# A nanobody against a helical face of a bacterial UPF0637 protein

The surface in question, on the bacterial UPF0637 protein SAMN04487944_11436, is mostly helical. It takes in a helix from the middle of the chain, the short loop that follows it, the C-terminal helix and the edge of an earlier helix, and it mixes hydrophobic side chains with polar and charged ones. The binder is a nanobody (VHH) of 114 residues. All structures and effects described here come from prediction and may not reflect real binding.

Target sequence: MTFNGFNKEDFETFYIEGLDERMSAIQERIQPKFRAINELIIEDLEKTVGHPMHLHIAKHARRTVNPPKDTWSAYCHDKRGYKKHPHFQIGLWHDNLFIWLAYIYELPHKTEIAEKFLRDIDTIKSLIPQNYEISLDHMKNEAEPITQVNLAKSLERFKKVKKGEFLIGRKFNSSDPVVHDGKALIKEIKDTFQTVSPLYLSSMK

Starting nanobody: DVQLQESGGGLVQAGGSLRLSCAASGSTSNINVMGWWRQAPGKEREFVARIFYSGNTRLADSVKGRFTISIDSAENTLALQMNRLKPEDTAVYYCFAFNYDMYWGQGTQVTVSS

A model of the two together, with the target as the first chain:
């Protein structure tokens, strides 16, 4: 299977006006690339986490007026849904590609997971490279480098705020050469998922 | 269960070298990262180095250029090569491994005399 990365046209999808038109572009341009990525990474991901993983592609089915500002694929142990579970994501905003391990607000055991991460916070810092980022809201195109965020404060917010979220991983500007180089991007996806996999495994127990 | 056994500690003069080893046994199939922390008398534990089975490494700033971490994934054996040792490196060195939980060894003493 050949994957040649994402090009400018893929990111320009999010400038297309109209819900139907943007969804057609997402489905025609971007979603096939998510399926190609899956074919190239799924065995490595399953070896990394030690069990089967399933691809979910965002459908944006609840939108009736406003076109989506991002789109993504997710990897989760559950075939039927991912939002209520820890999951990995690969997706696009108009100006970047993101790779996350995500704990979004629908997750039912947030307090227990957050407490575990707080207890192990120094070990987590030792595992995660300095060029990694934290996002607190999967609905916003916002993230901060792990070196500039108070990780304990982020995890306390995730624990105590009803709709608090915690996403950790990497972003690449849409202009970054890595994004346009399929082999390089696949390597970065695999490296990112492996790097954050200890948190995933810890949270699944 | 994972059991970790450190070896290779001892007494060495400043400027000298030591090689620490850590053998993992038990339920090792899902270990994907191993590393070292150390604790000097009267101090908190501090990170030294870690390595993923993919080969990705990270070392603390205080040991970069002097220490090298490596892993034999087939034997589940971790090594820390410590060169140009300083009295400040004196500590108990603990091996750790991570799969679903964090596992620690009992520690091995390293003493660097001036």
């Amino acid at each position: 299977m050949t994957f040649n990365g994402f090009n400018k046209e893929d990111f320009e999808t999010f400038y297309i006006e109209g819900l139907d038109e943007r969804m057609s572009a997402i489905q025609e341009r971007i979603q096939p690339k998510f399926r190609a990525i899956n074919e190239l990474i799924i065995e490595d991901l399953e070896k990394t986490v030690g069990h089967p993983m399933h691809l979910h592609i965002a459908k944006h089915a609840r939108r009736t007026v406003n076109p989506p500002k991002d789109t993504w694929s997710a990897y989760c142990h559950d075939k039927r849904g991912y939002k209520k579970h820890p999951h990995f994501q690969i997706g696009l905003w108009h100006d970047n590609l993101f790779i996350w391990l995500a704990y979004i607000y629908e997750l039912p055991h947030k307090t227990e997971i957050a407490e575990k991460f707080l207890r192990d916070i120094d070990t987590i810092k030792s595992l995660i490279p300095q060029n990694y980022e934290i996002s607190l809201d999967h609905m916003k195109n916002e993230a901060e480098p792990i070196t500039q965020v108070n990780l304990a404060k982020s995890l306390e917010r995730f624990k105590k705020v009803k709709k608090g979220e915690f996403l950790i991983g990497r972003k690449f500007n849409s202009s970054d050469p890595v994004v346009h180089d399929g082999k390089a991007l696949i390597k970065e996806i695999k490296d990112t998922f492996q790097t954050v996999s200890p948190l995933y495994l810890s949270s699944m127990k | 269960d994972v059991q970790l056994q450190e070896s290779g500690g001892g007494l060495v003069q400043a400027g000298g070298s030591l090689r620490l080893s850590c053998a993992a046994s038990g339920s090792t199939s899902n270990i994907n990262v191993m590393g070292w922390w150390r604790q000097a008398p009267g101090k908190e534990r501090e990170f030294v180095a870690r390595i993923f089975y993919s080969g990705n490494t990270r070392l603390a700033d205080s040991v970069k250029g002097r220490f090298t971490i490596s892993i034999d994934s087939a034997e589940n054996t971790l090594a820390l090569q410590m060169n140009r040792l300083k009295p400040e490196d004196t500590a108990v060195y603990y091996c750790f491994a991570f799969n679903y939980d964090m596992y620690w060894g009992q520690g091995t003493q390293v003493t660097v005399s001036s």

Residues are numbered sequentially along each chain, not by an antibody scheme. Each mutant carries one mutation in the nanobody and is compared with the parent sequence, meaning the best design up to that point. The first parent sequence is the starting nanobody, which the model cannot place on the target with confidence.

## The three CDR loops

Y100W enlarges an aromatic side chain in CDR3, where the tyrosine has no contacts that can be reliably assigned. Once Y100W is introduced, the nanobody is predicted to become a weaker binder. Its placement remains uncertain, so there are no contacts to explain the decline. The tyrosine stays.

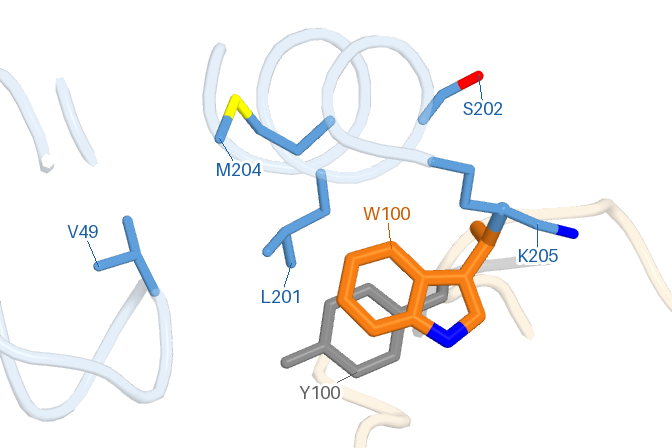
Y100W near target L201, S202 and K205, with the old side chain in gray, the new one in orange and target residues in blue. Dashes in these pictures mark polar contacts in a single prediction; the text follows the consensus of the predictions, so the two can differ.

N32Y replaces a small amide in CDR1, also without known partners, with an aromatic ring. In silico, this mutant's affinity declines relative to the parent sequence. It has no dependable pose either, which leaves the cause open, and the mutation is dropped.

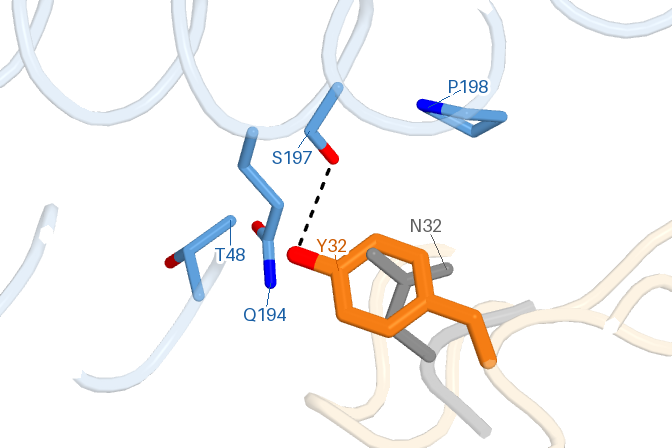
N32Y with target T48, Q194, S197 and P198.

R50K keeps the positive charge at the start of CDR2 but shortens the side chain. What the arginine touches is unknown at this stage. The nanobody carrying R50K is expected to underperform the parent sequence in binding the target. The pose is still unresolved, but charge alone does not seem to make lysine a substitute, and R50 is kept.

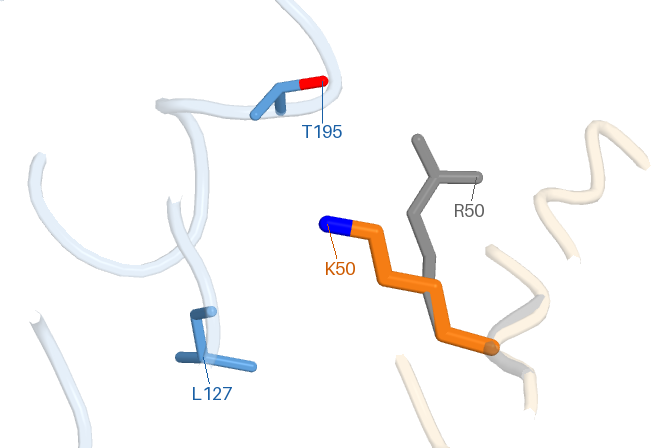
R50K with target L127 and T195, the old binder superimposed on the new pose.

Y100G removes the side chain of the CDR3 tyrosine, whose partners are still undefined. In the model, this mutant behaves as a greatly improved binder. The nanobody now has a credible pose, with G100 just brushing target P198, L201, S202 and K205. Since tryptophan scores below tyrosine and glycine far above it, a large ring here probably keeps the loop from settling against the C-terminal helix. Glycine's backbone freedom may also help. Y100G joins the parent sequence.

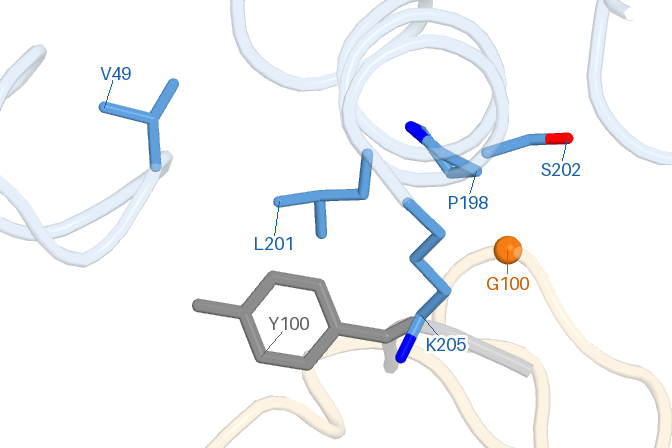
Y100G with target V49, P198, L201, S202 and K205.

## The edges of the interface

N30G strips the side chain from a CDR1 asparagine that only grazes target L201. Here the mutation sharply lowers predicted binding. The model can no longer place the nanobody reliably, which so light a contact does not explain. The asparagine may help hold CDR1 in shape, and it stays.

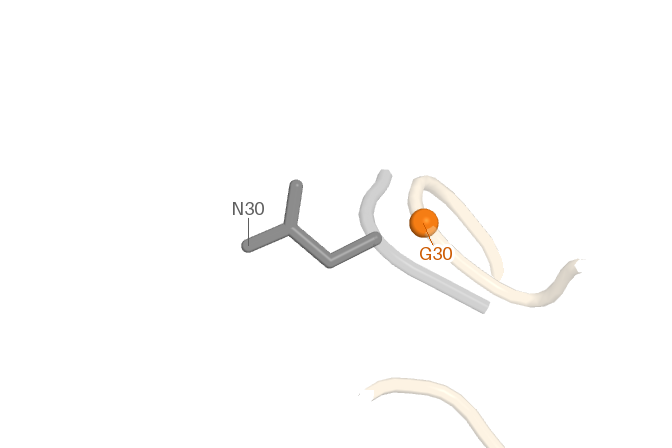
N30G, with no target residue close enough to be drawn.

R58S shortens a CDR2 arginine that hydrogen bonds to the backbone of target S126 and I128, where the middle helix runs into its loop. When R58S is introduced into the parent sequence, computed binding is greatly weakened. The pose again becomes uncertain. Serine is probably too short to reach this part of the target in any way, and the mutation is not kept.

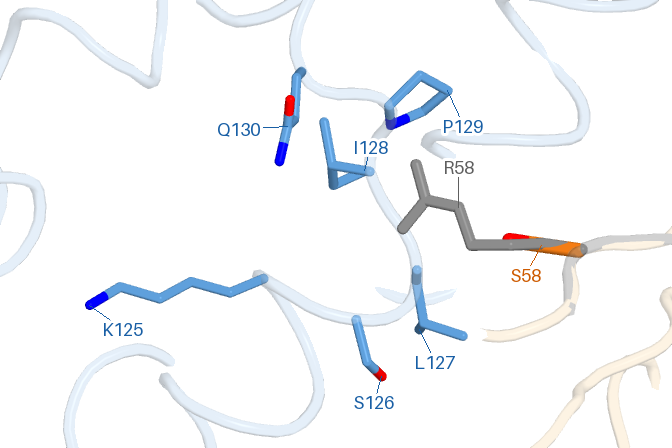
R58S with target S126, L127, I128 and P129, the two binders superimposed.

M102P puts a rigid ring into CDR3 in place of a flexible methionine that rests against target T123. Once M102P is introduced, the nanobody is predicted to become a tighter binder. P102 lies against target D120, and nearby residues engage the same helix: nanobody F96 meets T123, while framework residue W37 hydrogen bonds to S126 and leans on L127. Proline may stiffen the end of CDR3 and let this face sit closer. M102P is carried forward alongside Y100G.

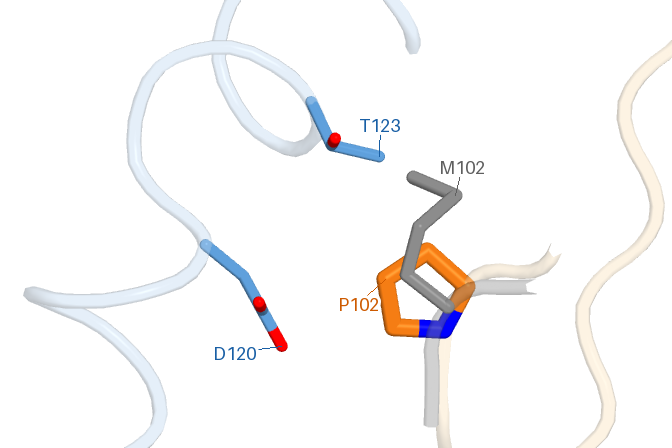
M102P with target D120 and T123.

R58W offers a broad aromatic ring in place of the arginine, which in the current parent sequence bonds to the backbone of target S126 and L127 and lies against P129. In silico, the mutant's affinity falls below that of the parent sequence. W58 keeps only the contact with P129. Nanobody V33 and R50 pick up target L127 and F98 reaches T123, but W37 loses S126 and L127, and N56 loses its bond to Q194. The ring may be too bulky to fit without shifting its neighbours, so it is not adopted.

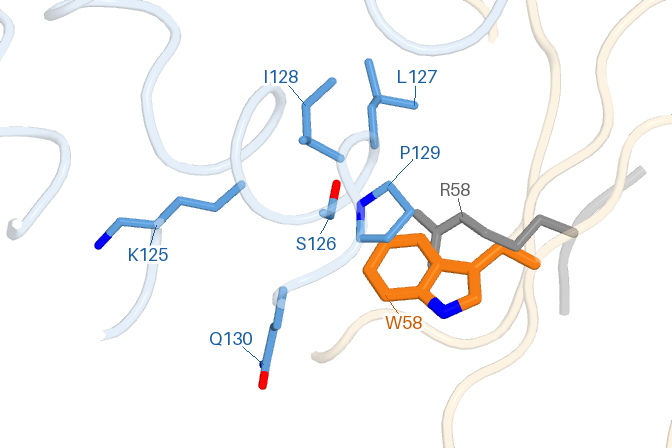
R58W with target S126, L127, I128 and P129.

N99A trims a CDR3 asparagine that hydrogen bonds to target K205 through both its side chain and its backbone. The nanobody carrying N99A is expected to match the parent sequence in binding. The backbone bond survives. Nanobody W37 moves from target S126 and L127 to D122, while V33 meets L127 and F98 meets T123. The side-chain bond seems to add little, perhaps because water serves a terminal lysine equally well. With no clear gain, N99 stays.

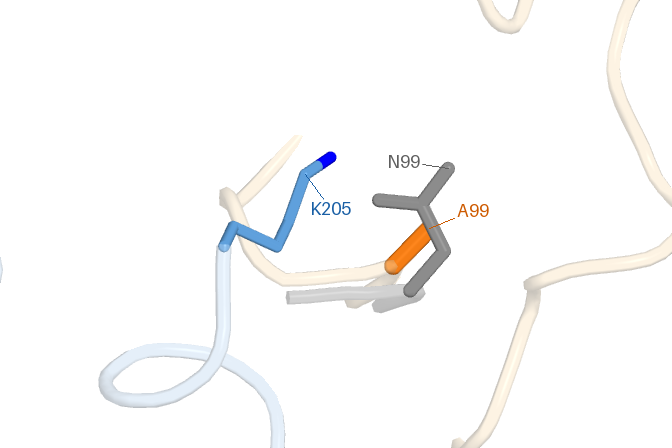
N99A with target K205.

## CDR2 and CDR1 on the C-terminal helix

F52H places a smaller, polar ring where a CDR2 phenylalanine lies across target Q194, T195 and P198. In the model, this mutant behaves as a badly compromised binder. H52 touches Q194 and bonds to its backbone, but no longer covers T195 or P198. Nanobody N56 moves against Q194, and the bonds from W37 to target S126 and from the G100 backbone to target K116 disappear. A new hydrogen bond apparently cannot replace a nonpolar ring fitted to this stretch of helix. F52 is retained.

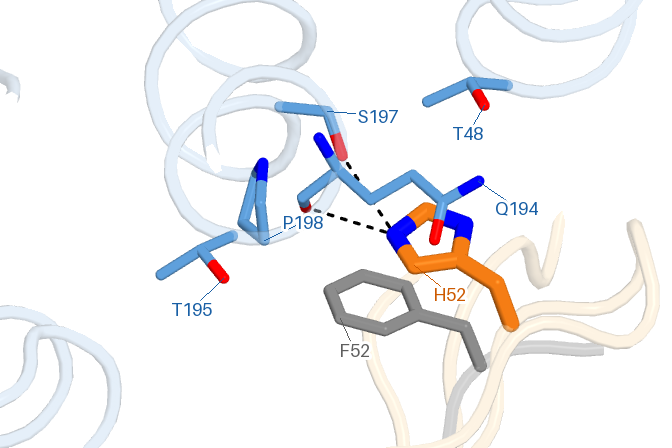
F52H with target Q194, T195, S197 and P198.

S54G removes a CDR2 hydroxyl that hydrogen bonds to target Q194. Here the mutation keeps predicted binding about steady. G54 is only in glancing contact with Q194, and nanobody N56 loses its bond to that residue too. The W37 and G100 bonds lost with F52H also go, while R50 gains one to the backbone of target L127. The lost bonds therefore look cheap or easily offset, which suggests that F52H suffers mainly from its reduced coverage of the helix. The parent sequence is unchanged.

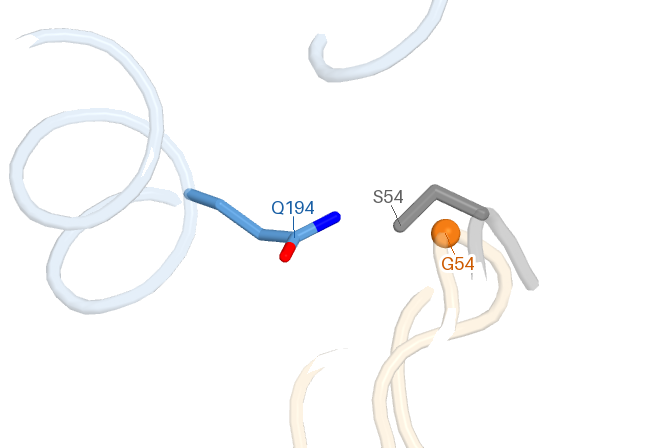
S54G with target Q194.

N32L swaps the CDR1 amide for a hydrophobic side chain of similar size. In the parent sequence, N32 hydrogen bonds to target S197 and the backbone of T48, and rests on L201. When N32L is introduced, modelled binding is weakened by a wide margin. L32 lies against S197, P198 and L201 but cannot form the hydrogen bonds. Nanobody F98 also leaves target S202, and G100 loses its bond to K116. Added nonpolar contact seems a poor trade where the target presents polar groups, and the mutation is discarded.

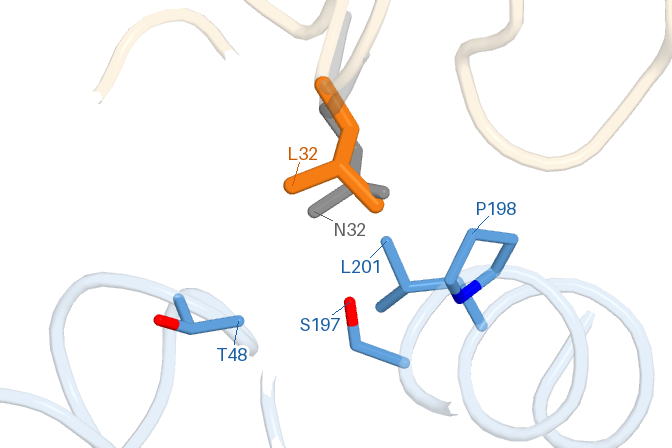
N32L with target T48, S197, P198 and L201.

N32S puts a shorter polar side chain in place of the same asparagine, with its links to target T48, S197 and L201. Once N32S is introduced, the nanobody is predicted to become a much weaker binder. S32 makes only faint contact with L201, and nanobody R58 comes away from target P129. With tyrosine, leucine and serine all faring worse, the site seems to need both the reach and the hydrogen bonding of the amide. N32 stays.

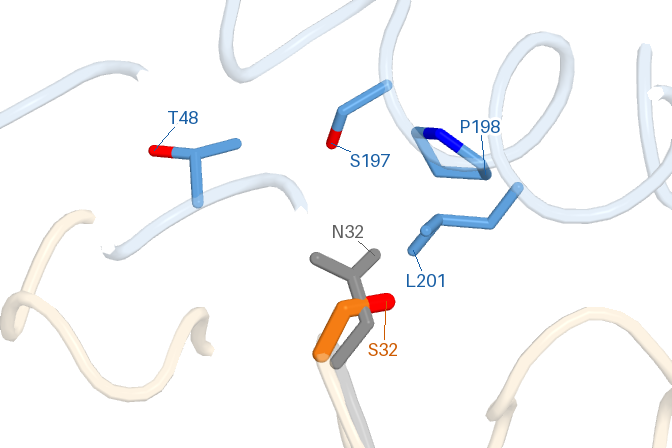
N32S with target T48, S197, P198 and L201.

## The L127–P129 patch and the surfaces around it

R58L puts a medium-sized, uncharged side chain in place of the arginine that bonds to the backbone of target S126 and L127 and lies against P129. In silico, this mutant's affinity improves greatly over the parent sequence. L58 keeps only the contact with P129. Nanobody R50 now bonds to the backbone of target L127 and N56 bonds to T195, while W37 gives up its bond to S126 and F98 leaves S202.

Tryptophan also touches P129 and also lets R50 reach L127, so those contacts alone do not explain the gain. Size is the likely difference: leucine may cover the proline without crowding CDR2, where serine is too short and tryptophan too large. R58L joins Y100G and M102P in the parent sequence.

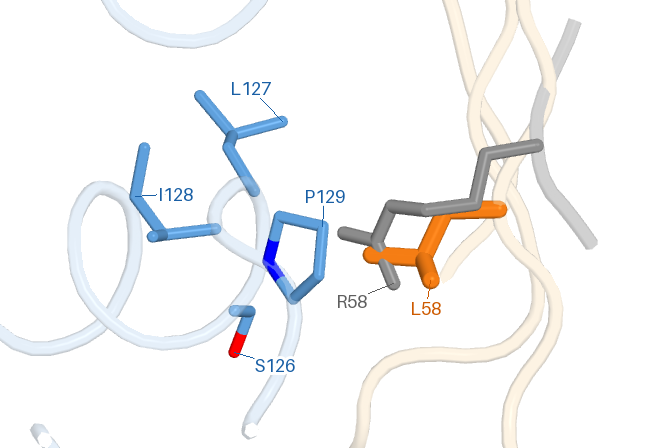
R58L with target S126, L127, I128 and P129.

R50F replaces the arginine that now lies along target L127 and bonds to its backbone with an aromatic ring. The nanobody carrying R50F is expected to fall far short of the parent sequence in binding. F50 still touches L127 but cannot make the bond. Nanobody N56 loses its bond to target T195 and L58 leaves P129, and new contacts from V33, Y53 and N56 to target P198, K47 and Q194, respectively, do not compensate. Lysine also falls short in the starting nanobody, so arginine's long reach and hydrogen-bonding tip probably both matter. R50 is kept.

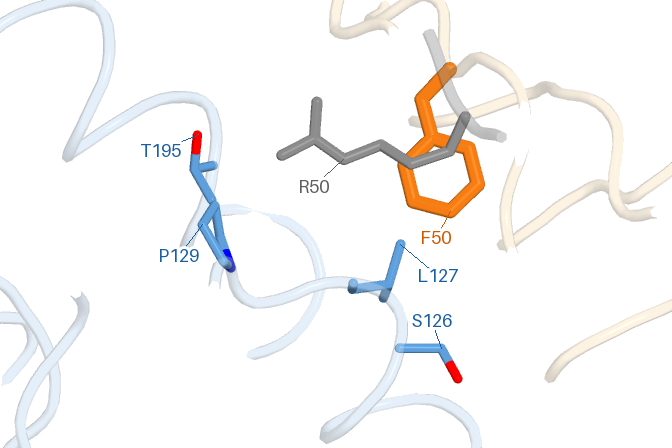
R50F with target S126, L127, P129 and T195.

D101N neutralizes a CDR3 aspartate that forms salt bridges with target K116 and K205. In the model, this mutant behaves as a binder roughly equivalent to the parent sequence. N101 only skims the lysines, and nanobody N99 loses its side-chain bond to K205. As with N99A, pairing with these flexible lysines seems to contribute little. The parent sequence keeps D101.

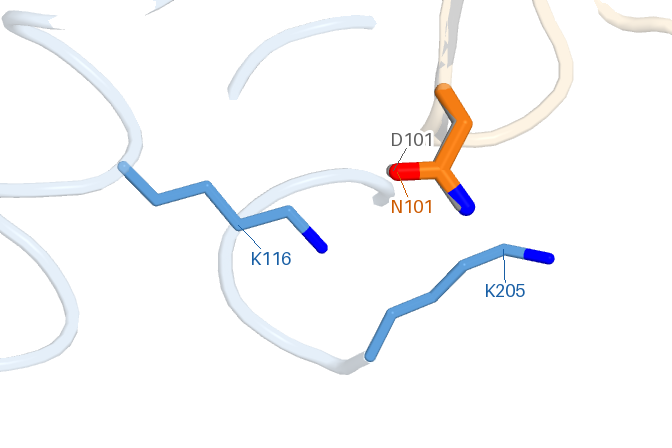
D101N with target K116 and K205.

F52W enlarges the CDR2 ring that covers target Q194, T195 and P198. Here the mutation steeply lowers predicted binding. W52 holds Q194 and P198 but misses T195. Nanobody N32 loses its bond to target S197, N56 loses its bond to T195, and L58 leaves P129, although F98 gains T123 and the G100 backbone bonds to S202. Together with F52H, this suggests a site closely matched to phenylalanine, where a larger ring displaces neighbouring contacts. The mutation is not kept.

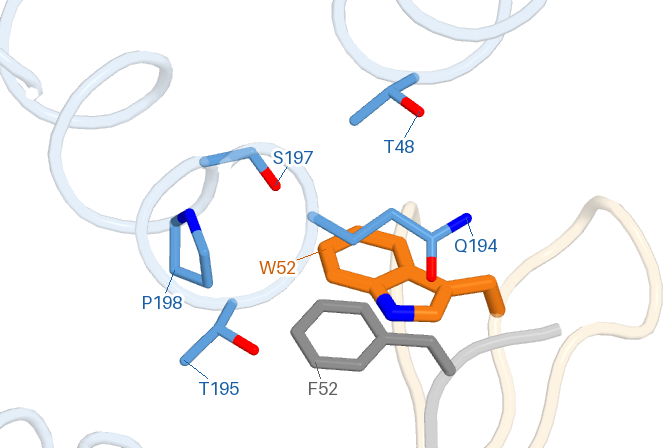
F52W with target Q194, T195, S197 and P198.

## The whole interface

The best design carries R58L, Y100G and M102P. It is predicted to bind far better than the starting nanobody, and its interface is modelled with confidence.

Final nanobody: DVQLQESGGGLVQAGGSLRLSCAASGSTSNINVMGWWRQAPGKEREFVARIFYSGNTLLADSVKGRFTISIDSAENTLALQMNRLKPEDTAVYYCFAFNGDPYWGQGTQVTVSS

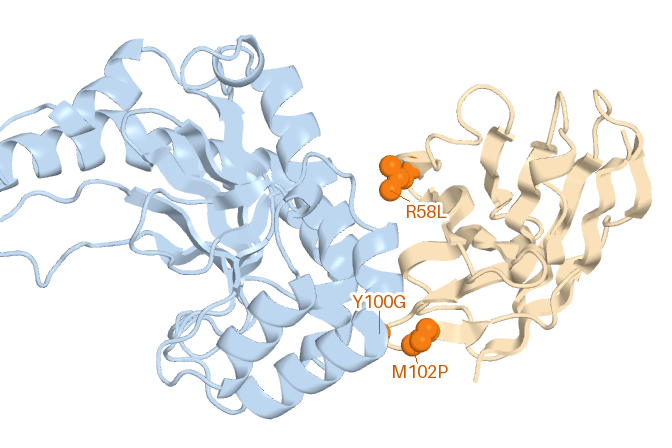
The final complex, with the target in pale blue, the nanobody in pale orange and the side chains that differ from the start as orange spheres.

On the target's C-terminal helix, the predictions favor phenylalanine at nanobody position 52, lying across Q194, T195 and P198, and asparagine at 32, bonding to S197 beside L201. They favor glycine at 100, where CDR3 passes close to this helix, and keeping asparagine at 30, although its contacts do not show why.

On the middle helix and its loop, they favor arginine at 50 to reach the backbone of target L127, leucine at 58 against P129, and proline at 102 against D120. Nanobody V33, W37, F47 and F96 cover target T123, S126 and L127, and F98 rests on P198, but these positions are untested. The side-chain hydrogen bonds and salt bridges of nanobody S54, N99 and D101 each appear dispensable.

The predictions argue against large rings at 58 and 100, a smaller polar ring or a larger ring at 52, and trading the hydrogen-bonding side chains at 32 and 50 for hydrophobic or shorter ones. Overall, they favor side chains sized to the target's nonpolar patches, with polar groups placed to reach S197 and the L127 backbone.